# Designing a minibinder for an SKP1-like protein

The target is an SKP1-like protein from Pentapetalae.

Target sequence: MAKTVNLKSSDGHIFTVEEAVALKCHTIKNVVEDTGDDEVLLPKVNGKTLAKVMEYCEKHVKEPSGLDQKEVDEMKKWDMEFVDVDQAVLYDMLMAANYLSIAGLIELICMKAADMIRGKSPEQIREIFKIENDFTKEEEAKIRGENAWAFE

Starting binder: MKEEEEERLRSMVRVVKEYVPGFSEEVISAMVRDFAAEFPDLSKEMLEYAVLWMIQFLRRVQRHSERNERLQ

Modelled complex:
């Protein structure tokens, strides 16, 4: 008999998930351990994004612990398809993973971003992610100056 | 050599975190590590560009989230 937790999104949607799934989120783990409540309010994650994030947590609830290479390969395929989404969704998931502290999802999203920039010029990367160059010349010079020792 | 590379990555994390405090060190570390893995030859110029890009990218992600909050 699996213990469950109710997760309430910022826009009021309630998700009932197994406790083991919810505890993949360190933020939720801390709340559950501190209060003992079976309802956790998540004011920084809307229902649409929370659904996506919980899908990831459910898929990864079981820790890898053997040599089942078939399961590892299927998980990698699933992960790649999971983050093959619009950038807006990817950004929403990154903010949610950051807030909820979901280590595996953070890593997966960062790997997706790195994959998208592979072989691209700075100008191409800015176009891919719709990044505006919002640094002033003073900010760029400061960042370069503060980092000179770090890159030698 | 490996120790020097690790110190450069730690320094990149420190700088990015200073300019994008809304993200955990876990996110910033993952991004720095994955970005470095895509560049087998990280010249000083490329590393400086990478730091600027990561700060701009993460700020873009934050602005996306803030914009959604204002529109709800």

All structures and binding outcomes here are computed predictions, not laboratory measurements.

## 1. What do S24T, in the binder's first loop, and H64Y, in helix 3, do?

Result: The variant is a poorer predicted binder, so the starting design remains the template. Thr24 keeps serine's hydrogen bonds to target Asn98. Tyr64 lies against target Ala88, Tyr91 and Asp92 but loses histidine's hydrogen bonds to the Ala88 backbone and Asp92. Binder Asn68 also releases Asp92. These lost bonds may explain the decline.

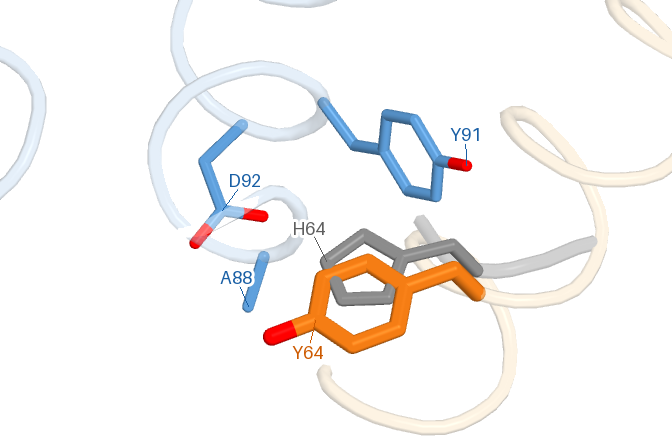
H64Y beside target Ala88, Tyr91 and Asp92, with the old side chain gray, the new one orange and target residues blue. The close-ups each come from a single predicted structure, whose polar contacts are dashed; the description keeps to bonds found in a majority of the models.

## 2. What happens with M12R in helix 1?

Result: This edit is expected to reduce affinity and is dropped. Met12 rests against target Phe151, whereas arginine touches Ala150 and hydrogen-bonds to its backbone. The new bond probably does not repay the lost hydrophobic contact.

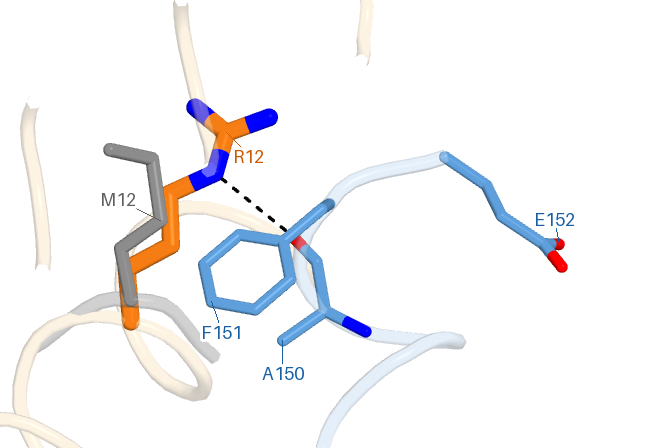
M12R with target Ala150, Phe151 and Glu152.

## 3. How do F23Y in the first loop and E26D in helix 2 fare?

Result: Predicted binding is much poorer, and the template stays. Phe23 touches target Leu94, Met95 and Asn98; tyrosine keeps only Met95. Glu26 reaches target Ala103 and Ile106, while the shorter aspartate only grazes Ser101 and Ile106. Either loss could matter.

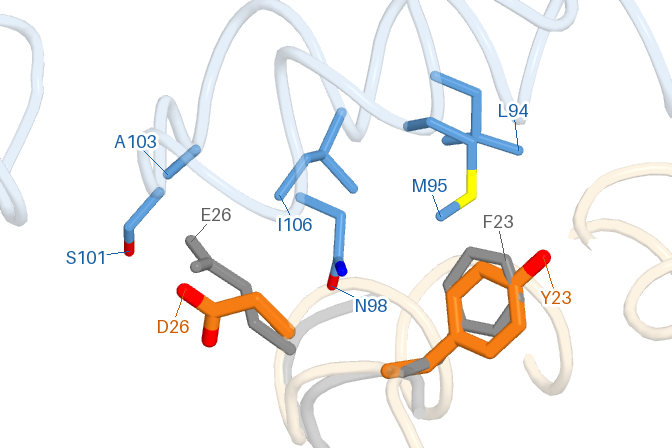
F23Y and E26D with target Leu94, Met95, Asn98, Ser101, Ala103 and Ile106.

## 4. What comes of E7A, F35L, R63M and S65L, spread over all three helices?

Result: The variant is a far poorer predicted binder and is discarded. In the template, Phe35 contacts target Ile117, Arg63 forms a salt bridge with target Asp134, and Ser65 meets target Met95; Glu7 has no steady partner. The variant cannot be placed reliably, so the cause is unclear.

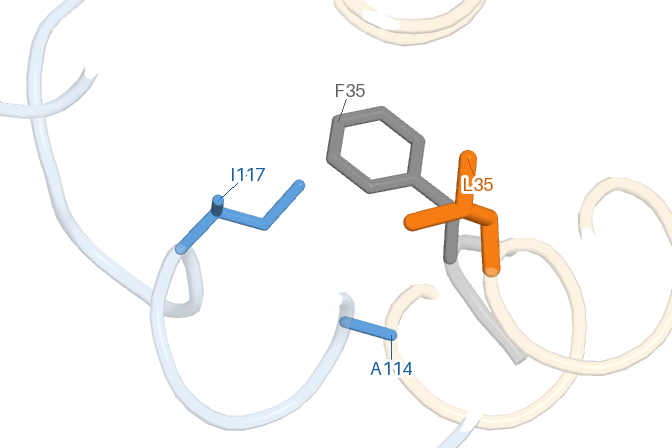
F35L with target Ala114 and Ile117.

## 5. What does W53I do in helix 3?

Result: It is expected to enhance affinity, and the variant becomes the template. Tryptophan contacts target Ile117, Ile125 and Phe129; isoleucine keeps Ile125 and picks up Pro122 and Arg126. Binder Glu38 and Phe39 now reach Ile117, and Phe35 reaches target Ala113. Removing the bulky ring may let helix 2 settle closer.

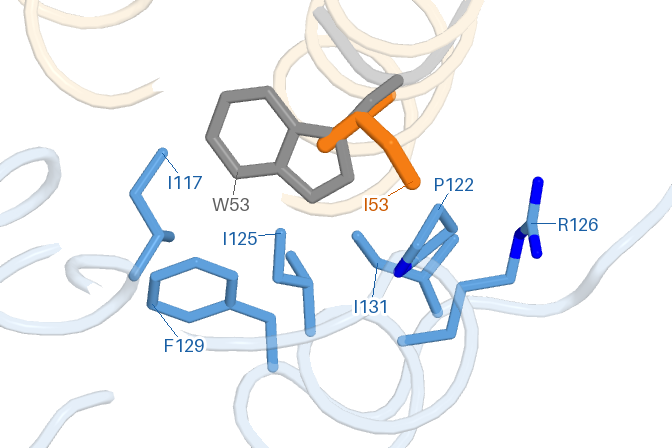
W53I among target Ile117, Pro122, Ile125, Arg126 and Phe129.

## 6. How do I55F and F57N, both in helix 3, compare?

Result: Expected affinity falls sharply, and neither edit is kept. Ile55 sits against target Phe135, and Phe57 against target Tyr91 and Phe129. Added bulk at 55 or a small polar group at 57 might disturb these contacts, but the modelled complex is too uncertain to tell.

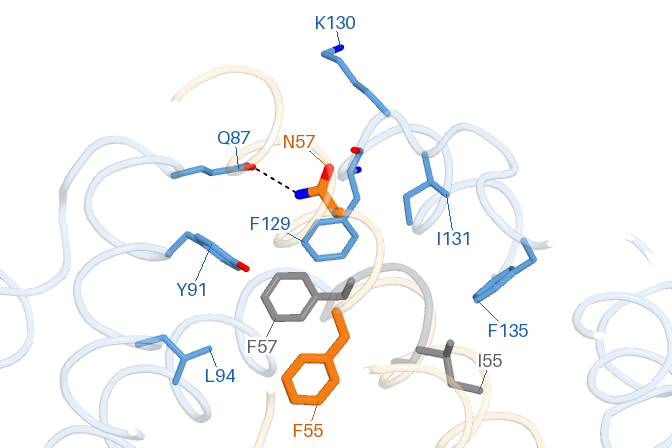
I55F and F57N with target Tyr91, Phe129 and Phe135.

## 7. What about F23L in the first loop, F35Y and E38R in helix 2, and F57K in helix 3?

Result: This is a much poorer predicted binder, leaving the template unchanged. Three interface phenylalanines change at once, and Glu38's salt bridge partner, target Arg118, would face another positive charge. Without a dependable structure, no edit can be singled out.

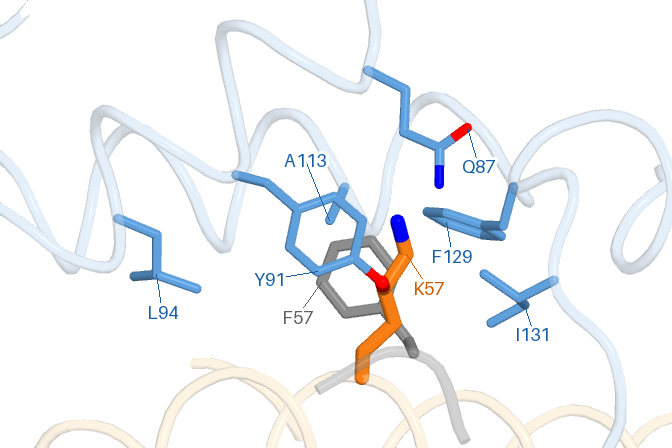
F57K near target Tyr91, Leu94 and Phe129.

## 8. What follows from Y19I in helix 1 and E26D in helix 2?

Result: The pair is expected to reduce affinity and is set aside. Ile19 touches target Lys142 and Ile143 but cannot make tyrosine's hydrogen bond to Glu146. Asp26 loses glutamate's hydrogen bond to target Ser101 and its contact with Ala103. Both positions may need a longer reach.

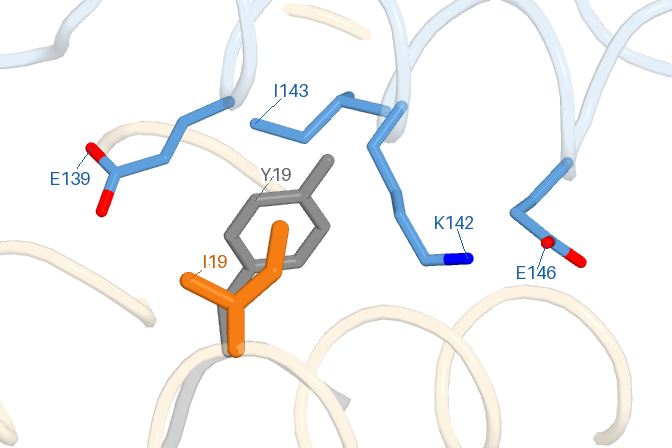
Y19I with target Lys142, Ile143 and Glu146.

## 9. How do F23H in the first loop, R33L in helix 2, and Q56L and E69S in helix 3 perform?

Result: The variant is a far poorer predicted binder and is not kept. Leucine can reproduce neither Arg33's salt bridge with target Glu107 nor Gln56's hydrogen bonds to target Arg126 and Asn133. His23 brings polarity to a largely hydrophobic site, while Glu69 has no lasting contact to lose. No trustworthy complex emerges to test these explanations.

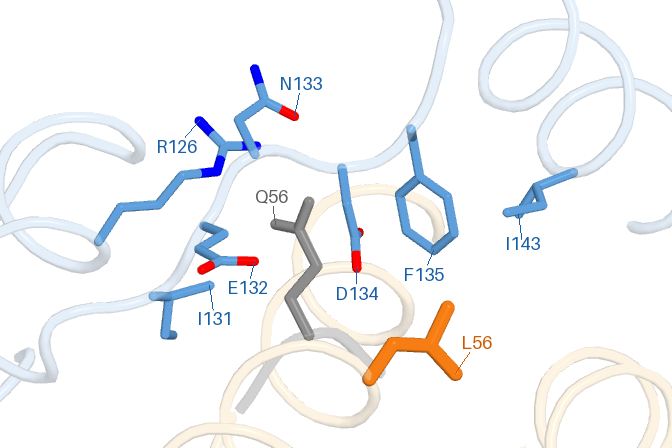
Q56L, with the variant laid onto the earlier design's pose, near target Arg126, Ile131, Asn133 and Phe135.

## 10. What do V27T in helix 2 and S65Y in helix 3 change?

Result: They give a better predicted binder, which becomes the template. Threonine, similar in shape to valine, keeps the contacts with target Asn98 and Ile106 and adds a hydrogen bond to Asn98. Tyr65, like serine, meets target Met95 but offers more surface. Either edit could contribute.

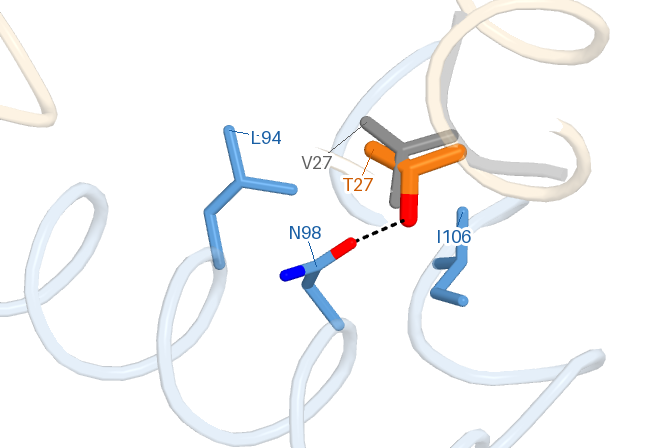
V27T with target Leu94, Asn98 and Ile106.

## 11. What is the effect of A30K and E38D in helix 2?

Result: They are expected to reduce affinity, so the template stands. Ala30 fits against target Cys110, whereas lysine lies along Ile106 and Glu107. Asp38 keeps the salt bridge with target Arg118 but loses Ala114 and Ile117, suggesting that charge pairing alone is not enough here.

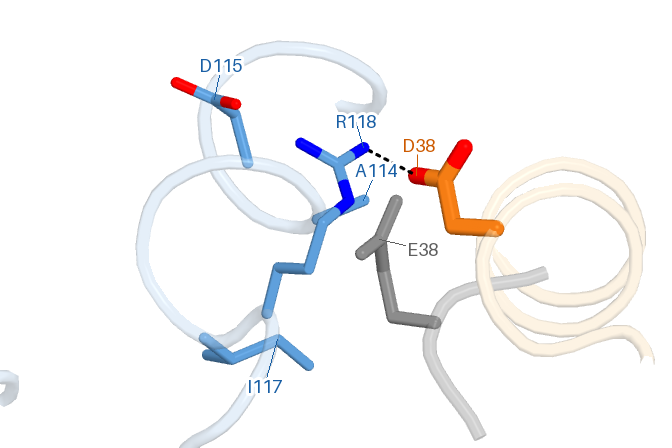
E38D with target Ala114, Ile117 and Arg118.

## 12. How do E48D and L52F in helix 3 turn out?

Result: The variant is a better predicted binder and is the new template. Asp48 retains the salt bridge with target Arg144, gives up Phe151 and gains a hydrogen bond to Asn147. Phe52 extends leucine's contacts with target Phe135 and Ile143 to Glu140 and Arg144, plausibly filling the space better. Their separate contributions are unknown.

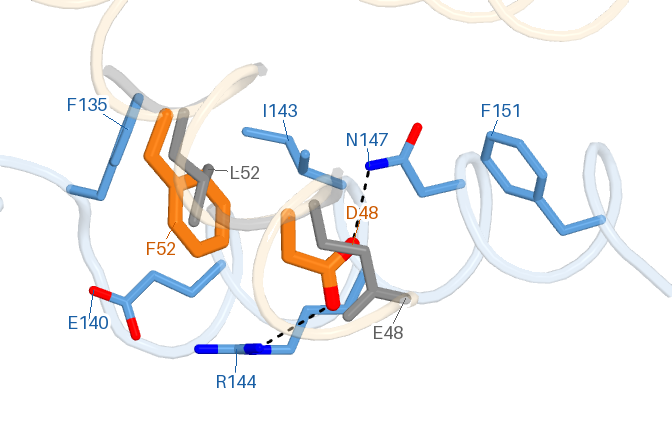
E48D and L52F with target Phe135, Glu140, Ile143, Arg144 and Asn147.

## 13. What happens with Y19R in helix 1, E38V in helix 2, and M54I and F57L in helix 3?

Result: Together they are expected to enhance affinity, and all four enter the template. Arg19 still touches target Ile143 and replaces a hydrogen bond to Glu146 with a salt bridge. Val38 gives up its salt bridge but stays against target Ala114, Ile117 and Arg118, a surface that may suit a compact nonpolar group. Leu57 keeps target Tyr91 and Phe129 while losing Leu94. Neither residue at 54 steadily contacts the target.

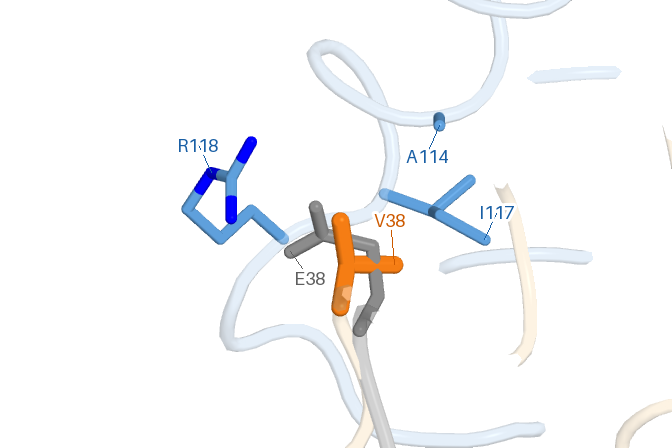
E38V with target Ala114, Ile117 and Arg118.

## 14. What do E7I in helix 1, E26L and V38T in helix 2, and L57E in helix 3 do?

Result: Predicted affinity is about the same, and the template is retained. Ile7 loses glutamate's contacts with target Trp149, Ala150 and Phe151, though binder Arg8 picks up the latter two. Leu26 keeps target Ala103 and Ile106 without the Ser101 hydrogen bond, and Thr38 matches valine's contacts. Glu57 trades target Phe129 for a hydrogen bond to Tyr91. Gains and losses may cancel.

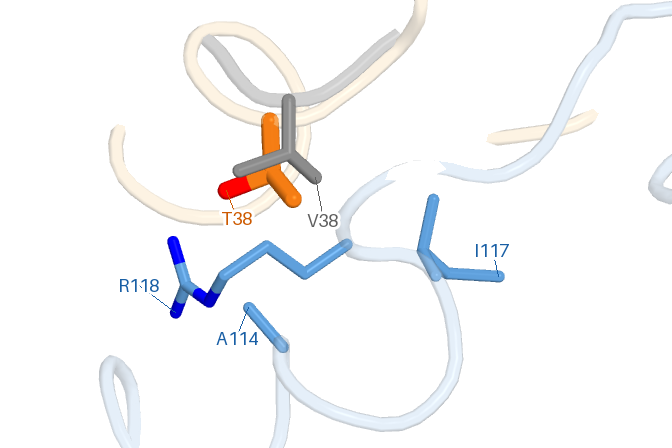
V38T with target Ala114, Ile117 and Arg118.

## 15. How do E4R in helix 1, V38F in helix 2, F39D in the next loop and I55L in helix 3 fare?

Result: This poorer predicted binder is not carried forward. Arg4 loses target Phe151 and only brushes Ala150, while Asp39 loses phenylalanine's faint contact with target Ile117 and Ile125. Phe38 and Leu55 keep their predecessors' partners. The contacts point to no clear cause.

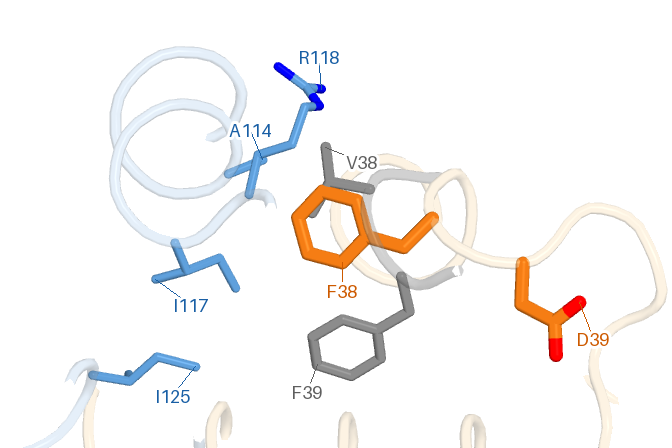
V38F and F39D with target Ala114, Ile117, Arg118 and Ile125.

## 16. What comes of E4W in helix 1, T27I in helix 2, and Q56V and N68R in helix 3?

Result: The edits are expected to reduce affinity greatly and are dropped. Trp4 loses target Phe151. Ile27 gains target Leu94 but forfeits the Asn98 hydrogen bond. Val56 still touches target Ile131 and Phe135 but loses hydrogen bonds to Arg126, Asn133 and the Glu132 backbone. Arg68 turns a hydrogen bond with target Asp92 into a salt bridge, yet approaches the like-charged target Lys48. The lost hydrogen bonds are a plausible cause.

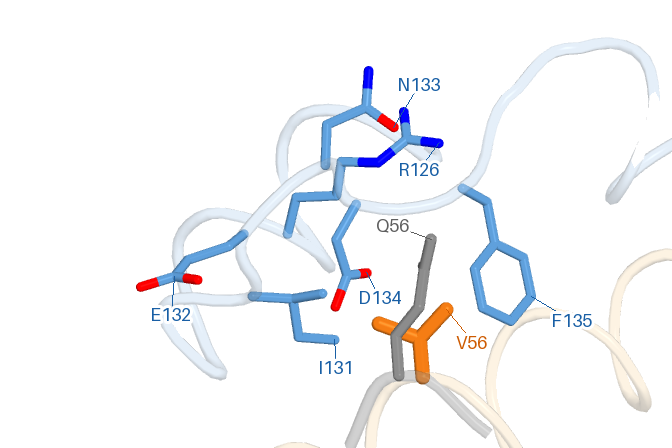
Q56V with target Arg126, Ile131, Glu132, Asn133 and Phe135.

## What does this target want from a binder?

The best design is variant 13, a far better predicted binder than the start, with a confidently modelled interface. It carries Y19R, V27T, E38V, E48D, L52F, W53I, M54I, F57L and S65Y.

Final binder: MKEEEEERLRSMVRVVKERVPGFSEETISAMVRDFAAVFPDLSKEMLDYAVFIIIQLLRRVQRHYERNERLQ

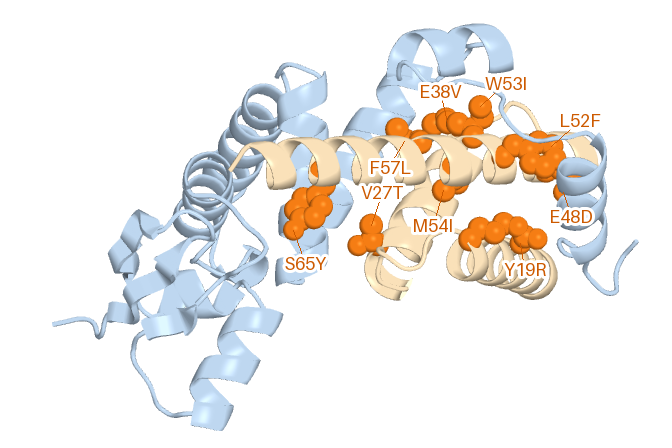
The final complex, with the target pale blue, the binder pale orange and side chains that differ from the start as orange spheres.

The predictions favor hydrophobic side chains sized to their sites: binder Phe23 and Tyr65 at target Met95, Phe35 and compact Val38 at target Ile117, Phe52 at target Phe135, and isoleucine rather than tryptophan at 53.

They also favor well-placed polar groups: binder Ser24 and Thr27 at target Asn98, Gln56 at target Arg126 and Asn133, His64 and Asn68 at target Asp92, Asp48 at target Asn147, and Arg19 at target Glu146. Position 26 seems to need reach more than charge, and 57 can accommodate leucine or, in one combination, glutamate.

The predictions argue against arginine at binder position 12, aspartate at 26, replacing Phe23 or Phe35, and removing Gln56's hydrogen bonding. Only M12R and W53I are tested alone, so the other preferences are inferred from combined edits.